# Fitting a minibinder to an Asgard KH domain protein

The surface this binder covers is mostly helices and loops, rich in arginine and lysine, with a few exposed hydrophobic side chains among the charges. It belongs to a K Homology (KH) domain-containing protein from the Asgard group. The binder has 68 residues, arranged in three helices.

Target sequence: MHFQETVRVPMERVGVIVGRNGRVRKRIEELTNTKIEVDSEGTVTIRSPEDSDDPVLAWRARDIIRAMARGFSPKNALTLIDEDARLVVVSLREIVGPSPNQLKRVAGRIIGERGRTRRVIERTTETKISVYGKTVSLIGFDPGLQYAHKAVDMLIGGAPHNAVYAMLERARRQMTRLEAELWEDTDL

Starting binder sequence: SDESFAKEFEEYERYQKAVDEAIGKGDKELARELLKKLASNPDYRFVFEDLAEFYEDEFSDFFEKYLQ

In silico complex, binder last:
């Protein structure tokens, strides 16, 4: 069985995905055992070897490329090689409709004044967030990623920023408590 | 809750698209000029830092100068 995936990427992101002298693409191919080709219209084709029965690495390659298409650096996108890392893509247009003013307001609320809100979310939950075009995308690990996604949903829904920060502070405390309990278990 | 969030995002999006477009055309000099302008303005420093991460491979020596 062989697997082939296609991803359409914005033309301005093709350079990021390929990298200087093709080295980003080659790195993805090495890590995922895939062949990646990009055409002149921004269609990326990902192929696994004919003798591969495991599609998971091809799905990782697809997600890495999707992340870069949504504005992530190669460095941040490559964390998706870890089987526990997840990519979440939130379409602002599907949630708030086609109004340019509503899209801009919601995206601006997520970023916050001088980027502060996004930075607070990222630091508290150990995630990376990209606001690019009409999407907000997140890379991270649960449970932090779930809290980051909730923060984004609250902001889209109009929650006051102080309510979002209060939720994040409770989440930070809970993640710290869960980590302490894990250490106690290993001591037993 | 007011137009300030939308206005700040418009500036973010404008610079992000301009740098993306310059790099996509291979116009590295225009991209460097845009990045220099962002790096020198405290109000838009966060935009510069985001674009530095997006294009780390293309501008690594430039970022060493402005971030170290």
């Amino acid at each position: 069985m062989h697997f082939q995936e296609t991803v359409r990427v914005p033309m301005e992101r093709v350079g990021v995905i390929v990298g200087r002298n093709g080295r980003v693409r080659k790195r993805i191919e090495e890590l995922t055992n895939t062949k990646i080709e990009v055409d002149s219209e921004g269609t990326v084709t990902i192929r696994s070897p004919e003798d591969s029965d495991d599609p998971v690495l091809a799905w990782r390659a697809r997600d890495i490329i999707r992340a870069m298409a949504r504005g992530f650096s190669p460095k941040n996108a490559l964390t998706l090689i870890d089987e526990d890392a997840r990519l979440v893509v939130v379409s602002l247009r599907e949630i708030v409709g086609p109004s340019p003013n509503q899209l801009k307001r919601v995206a601006g609320r997520i970023i916050g004044e001088r980027g502060r809100t996004r930075r607070v979310i990222e630091r508290t939950t150990e995630t990376k967030i990209s606001v690019y075009g009409k999407t907000v995308s997140l890379i991270g690990f649960d449970p932090g990623l779930q809290y980051a996604h909730k923060a984004v949903d609250m902001l889209i829904g109009g929650a006051p920023h102080n309510a979002v920060y209060a939720m994040l502070e409770r989440a930070r405390r809970q993640m710290t408590r869960l980590e302490a309990e894990l250490w106690e278990d290993t001591d037993l | 809750s007011d137009e300030s969030f939308a206005k700040e995002f418009e500036e973010y999006e404008r610079y992000q698209k301009a740098v993306d477009e310059a790099i996509g055309k291979g116009d590295k000099e225009l991209a460097r000029e845009l990045l220099k302008k962002l790096a020198s303005n405290p109000d838009y420093r966060f935009v510069f830092e985001d674009l530095a991460e997006f294009y780390e491979d293309e501008f690594s020596d430039f970022f060493e100068k402005y971030l170290q």

All structures and binding effects here are computed rather than measured, and they may be mistaken. Each design makes one or more replacements in the baseline, the best binder up to that point.

## The first and third helices around target I111

Would the binder bind better or worse after F9L?

Prediction: Worse, apparently. In the baseline, the binder's F9 sits in the first helix and rests against target K104, A107, I111 and V131. With leucine there, the complex can no longer be modelled with confidence, so the new contacts are unknown. Leucine is also hydrophobic, which suggests that this patch needs the size or flat shape of the ring. F9 stays.

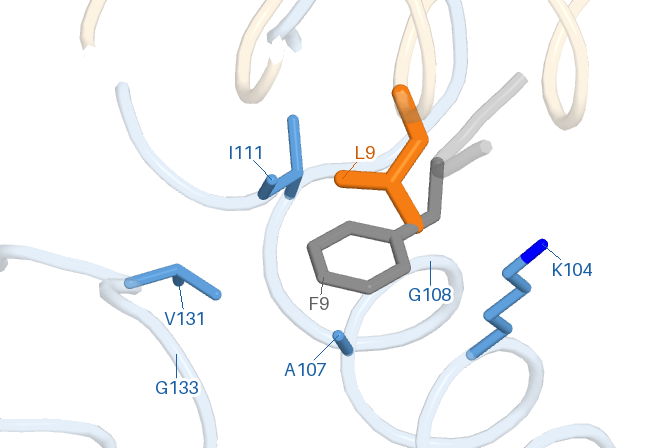
F9L beside target K104, A107, I111 and V131, with the old side chain in gray, the new one in orange and the target's residues in blue. Each close-up shows one of several predicted models, with close polar atoms joined by dashes; the discussion ignores those that don't recur across predictions.

Is the combined effect of Y12F and F46D on affinity positive, negative, or null?

Prediction: Negative. The binder's Y12, in the first helix, and F46, in the third, both lie against target I111, and F46 also covers R114 and G115. The variant has no reliable placement on the target. Trading a ring for a charge next to I111 seems the harsher change, but the loss of the tyrosine hydroxyl may matter too. Neither replacement is kept.

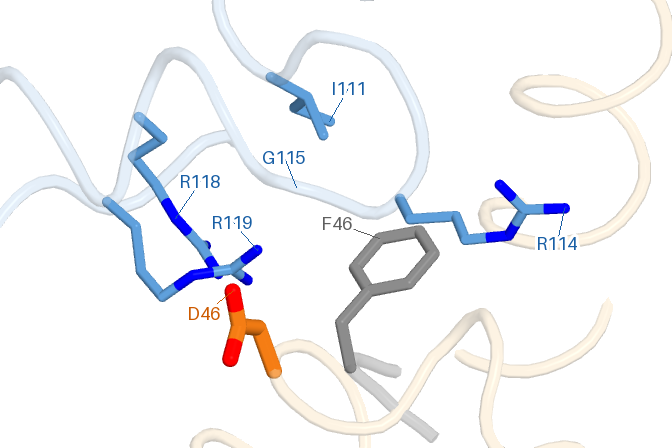
F46D, with the variant laid onto the earlier design's pose, near target I111, R114, G115 and R118.

## The binder's loop and its second and third helices

Is it true that D43N would leave binding to the target unaffected?

Prediction: Yes, essentially unaffected. D43, in the loop before the binder's third helix, forms a salt bridge with target R114. Asparagine makes a hydrogen bond to the same arginine, and binder F54 picks up a contact with target S73. A neutral polar partner appears to be enough here. The baseline is unchanged.

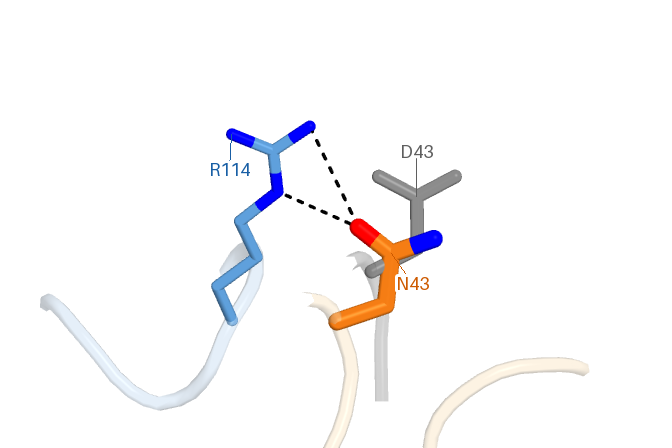
D43N next to target R114.

Is the K28W variant an improvement over the baseline?

Prediction: No, it's on par. K28, in the binder's second helix, puts a positive charge close to target R20. Tryptophan removes that pairing and leans against the arginine. Elsewhere, gains include a salt bridge from binder E58 to target R23, while binder A6 loses touch with target R105. The contacts look promising and do not explain the lack of benefit. K28 remains.

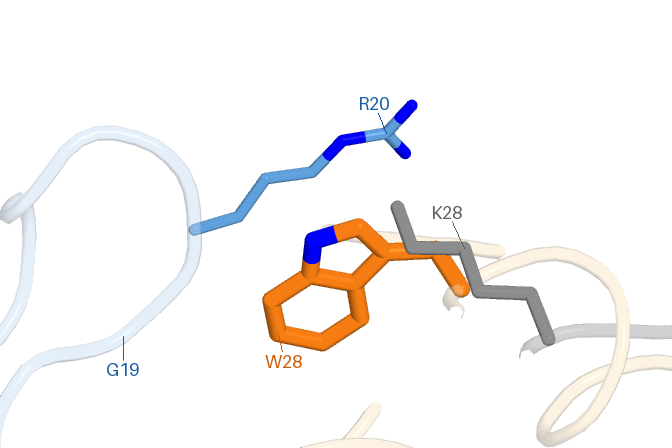
K28W alongside target G19 and R20.

Does E56W improve binding, or is it a liability?

Prediction: Neither; it's neutral. E56, in the binder's third helix, only grazes target K75, and tryptophan finds no lasting partner. There seems to be little to lose at this position and nothing for the ring to cover. The replacement is dropped.

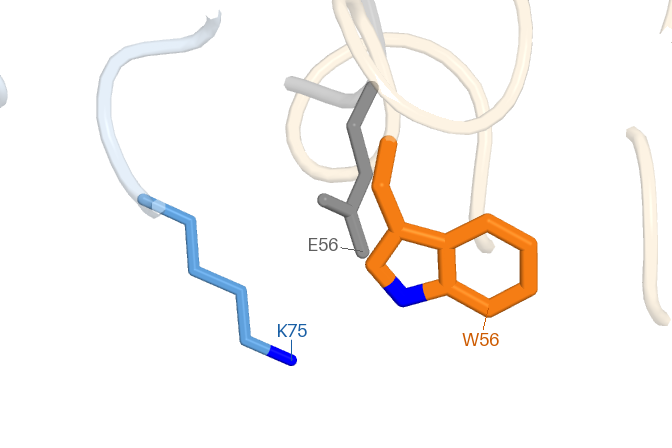
E56W in the vicinity of target K75.

Would the binder bind better or worse after D43E and D57E together?

Prediction: Neither, it should be similar. Each replacement lengthens an acidic side chain by one carbon. Binder E43 keeps the salt bridge to target R114, and E57, in the third helix, keeps the one to R23, although its backbone hydrogen bond to R20 disappears. Long, flexible arginines can probably adjust to either length. Both aspartates stay.

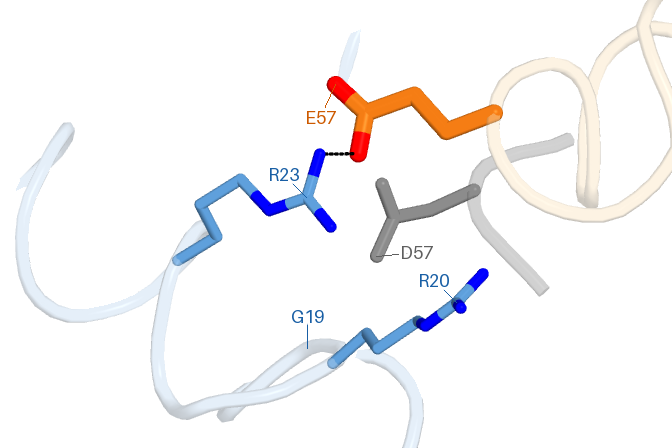
D57E with target G19, R20 and R23.

## Along the first and third helices

Is the effect of F5L together with Q16R on affinity positive, negative, or null?

Prediction: Positive. In the binder's first helix, F5 lies across target G108, R109, G112 and H161. The smaller leucine keeps G108 and G112, gives up R109 and H161, and reaches E113, while binder D2 now meets R109. Further along, Q16 rests on target Y132, whereas R16 forms a hydrogen bond to the backbone of G71, despite bringing its charge near R13. Binder F54 also gains contacts with target F72 and S73.

The binder may be settling a little differently, but the gain cannot be assigned to either replacement alone. Both enter the baseline.

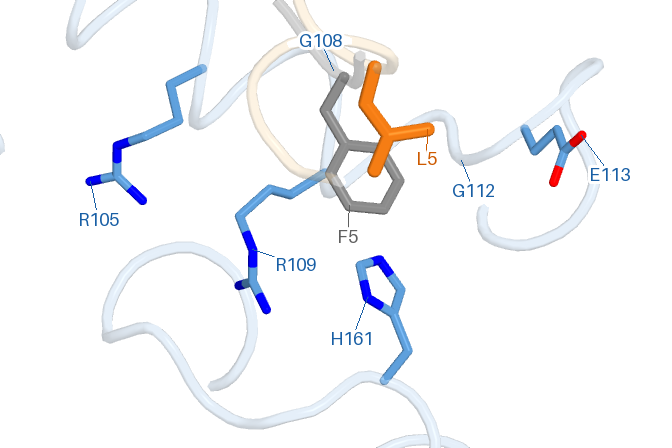
F5L among target G108, R109, G112, E113 and H161.

Is it true that F54D would leave binding unaffected?

Prediction: No, binding would rise. F54, in the binder's third helix, touches target R13, V16, F72 and S73. Aspartate gives up F72 and S73 but stays against V16 and forms a salt bridge with R13. An opposite charge apparently suits this arginine better than a ring does, perhaps more so with the binder's own R16 close to it. D54 is carried forward.

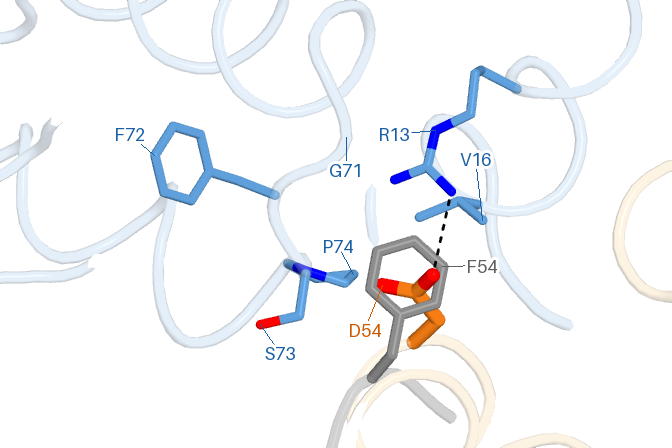
F54D near target R13, V16, F72 and S73.

Does the K7E variant improve on the baseline?

Prediction: No, it's on par. Position 7 is in the binder's first helix, and neither lysine nor glutamate engages the target consistently from there. Reversing the charge might seem useful against such a basic surface, but it appears to do little without a partner in reach. The baseline keeps K7.

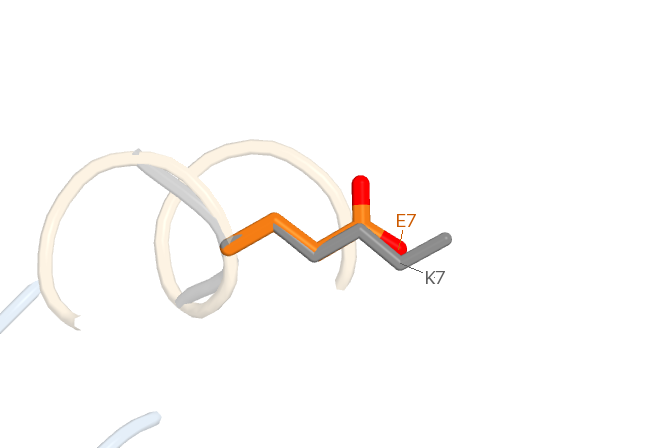
K7E, with no target residue close enough to be drawn.

Does D50A help binding, or is it a liability?

Prediction: It's a liability. D50, in the binder's third helix, forms a salt bridge with target R118. Alanine has neither the charge nor the reach to hold that contact. Binder R16 gains some packing against target G71, which apparently does not make up for the lost ion pair. D50 stays.

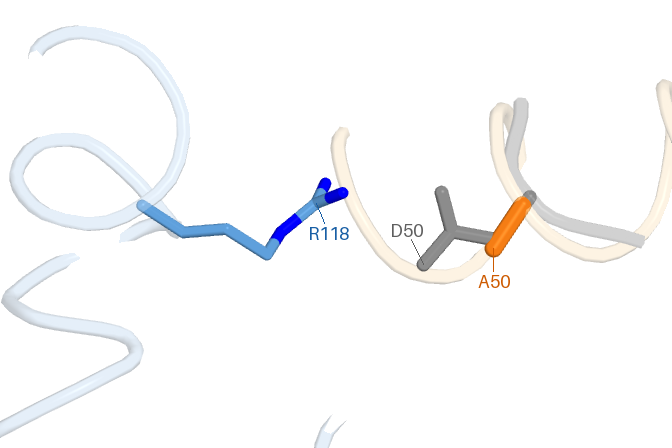
D50A opposite target R118.

Would the binder bind better or worse after D20Q?

Prediction: Better. D20, in the binder's first helix, forms a salt bridge with target R13 but also presses against the acidic E12. Glutamine only brushes these two and Y132. Removing the charge may relieve repulsion from E12 at little cost, since binder D54 also pairs with R13.

Other contacts shift and could contribute. Binder R16 moves away from target R13, loses its hydrogen bond to G71 and settles against Y132, while binder Y12 gains a hydrogen bond to the backbone of target R114. Less favorably, binder E8 comes close to the like charge of target E113, and binder E58 leaves target R20. Q20 joins the baseline.

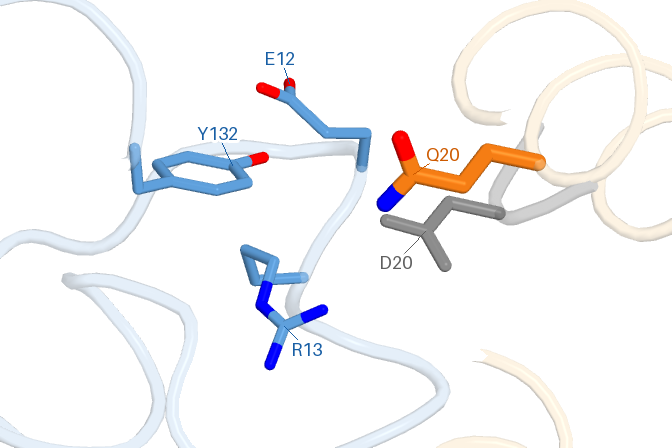
D20Q beside target E12, R13 and Y132.

Is the effect of E53R on affinity positive, negative, or null?

Prediction: Negative. E53, in the binder's third helix, makes only glancing contact with target S73, P74 and N76, and arginine likewise skims S73 and P74. These light contacts hardly explain the drop. A new positive charge may be unwelcome so near a basic surface. Binder Y12 also loses its hydrogen bond to target R114, although the repulsive pairing of binder E8 with target E113 goes too. E53 is retained.

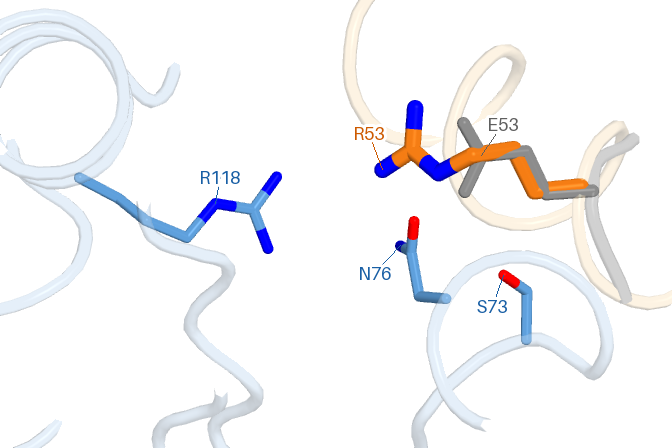
E53R with target S73, N76 and R118.

## The start of the first helix and positions on the other helices

Is it true that K7E, E8M and E11Q together would leave binding unaffected?

Prediction: No, binding would rise. All three sit in the binder's first helix, where positions 7 and 11 stay clear of the target before and after. E8 lies against target E113, acid beside acid, and methionine keeps that contact without the repulsion. Binder D43 loses some packing against target R114 but keeps its salt bridge.

E8M is the most plausible source of the gain, especially as K7E alone made little difference on an earlier baseline, but no design isolates it. All three are carried forward.

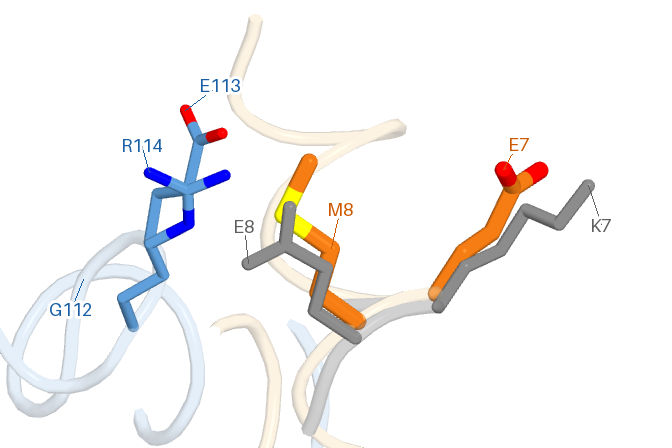
E8M and K7E, shown with target G112, E113 and R114.

Is the S40K variant an improvement over the baseline?

Prediction: No, it's on par. S40, in the binder's second helix, has no persistent contact with the target, and the longer lysine finds none either. The added charge is presumably too distant to matter. S40 stays.

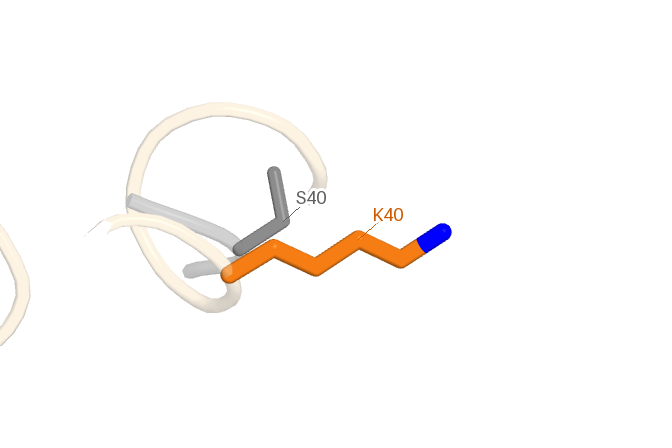
S40K, with no target residue near enough to appear.

Does combining A6Y with K65Y improve binding, or is it a liability?

Prediction: It's a liability, and a large one. A6, in the binder's first helix, sits against target K104. Tyrosine extends the contact to R105 and N101 and forms a hydrogen bond with N101, but binder D2 loses its salt bridge to R105. Position 65, in the third helix, is away from the target with either side chain.

The bulky ring at position 6 may disturb the fit at this end of the helix, although an indirect effect of K65Y cannot be excluded. Neither replacement is kept.

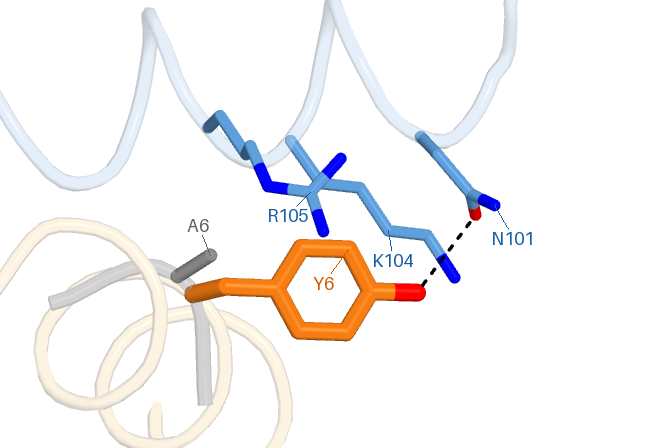
A6Y against target N101, K104 and R105.

## The resulting interface

The best design carries F5L, K7E, E8M, E11Q, Q16R, D20Q and F54D. It is predicted to bind far better than the starting binder, and its interface is modelled with confidence.

Final binder sequence: SDESLAEMFEQYERYRKAVQEAIGKGDKELARELLKKLASNPDYRFVFEDLAEDYEDEFSDFFEKYLQ

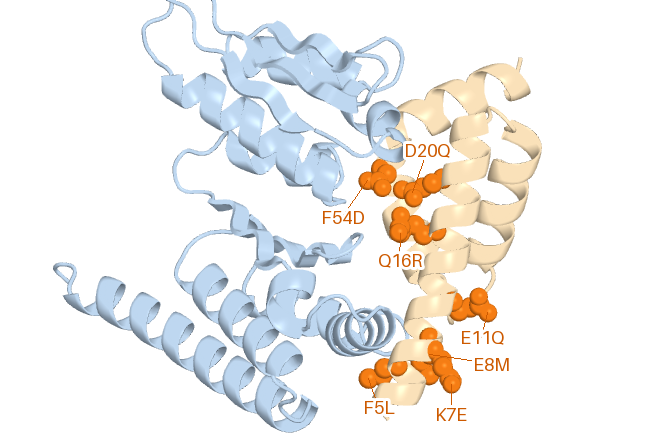
The whole final complex, with the target in pale blue, the binder in pale orange and the side chains that differ from the start as orange spheres.

## What this target wants from a binder

The predictions favor an aromatic cluster around target I111. Binder F9 covers the patch that includes A107 and V131, and leucine is a poor substitute. Y12 and F46 complete the cluster and are best kept, though they were only changed together. Nearby, the favored combinations place leucine at position 5, over target G108 and G112, and methionine at position 8, against E113. Binder R16 rests against target Y132, and Y55 against V16.

Around the cluster, the predictions favor acids that reach the target's basic side chains. The clearest cases are binder D50 with target R118 and D54 with R13. Binder D2 also pairs with target R105 and R109, E10 with K104, and D57 with R23. Position 43, facing R114, tolerates aspartate or asparagine, and glutamate is tolerated at 43 and 57 together.

The predictions lean against acids beside the target's own E12 and E113, preferring uncharged side chains at binder position 20 and probably at 8. They also disfavor arginine at 53 and, with less certainty about the cause, a bulky residue at 6. Extra contacts alone are no guarantee of stronger predicted binding, and single replacements at positions that hardly reach the target, such as 7, 40 and 56, offer little.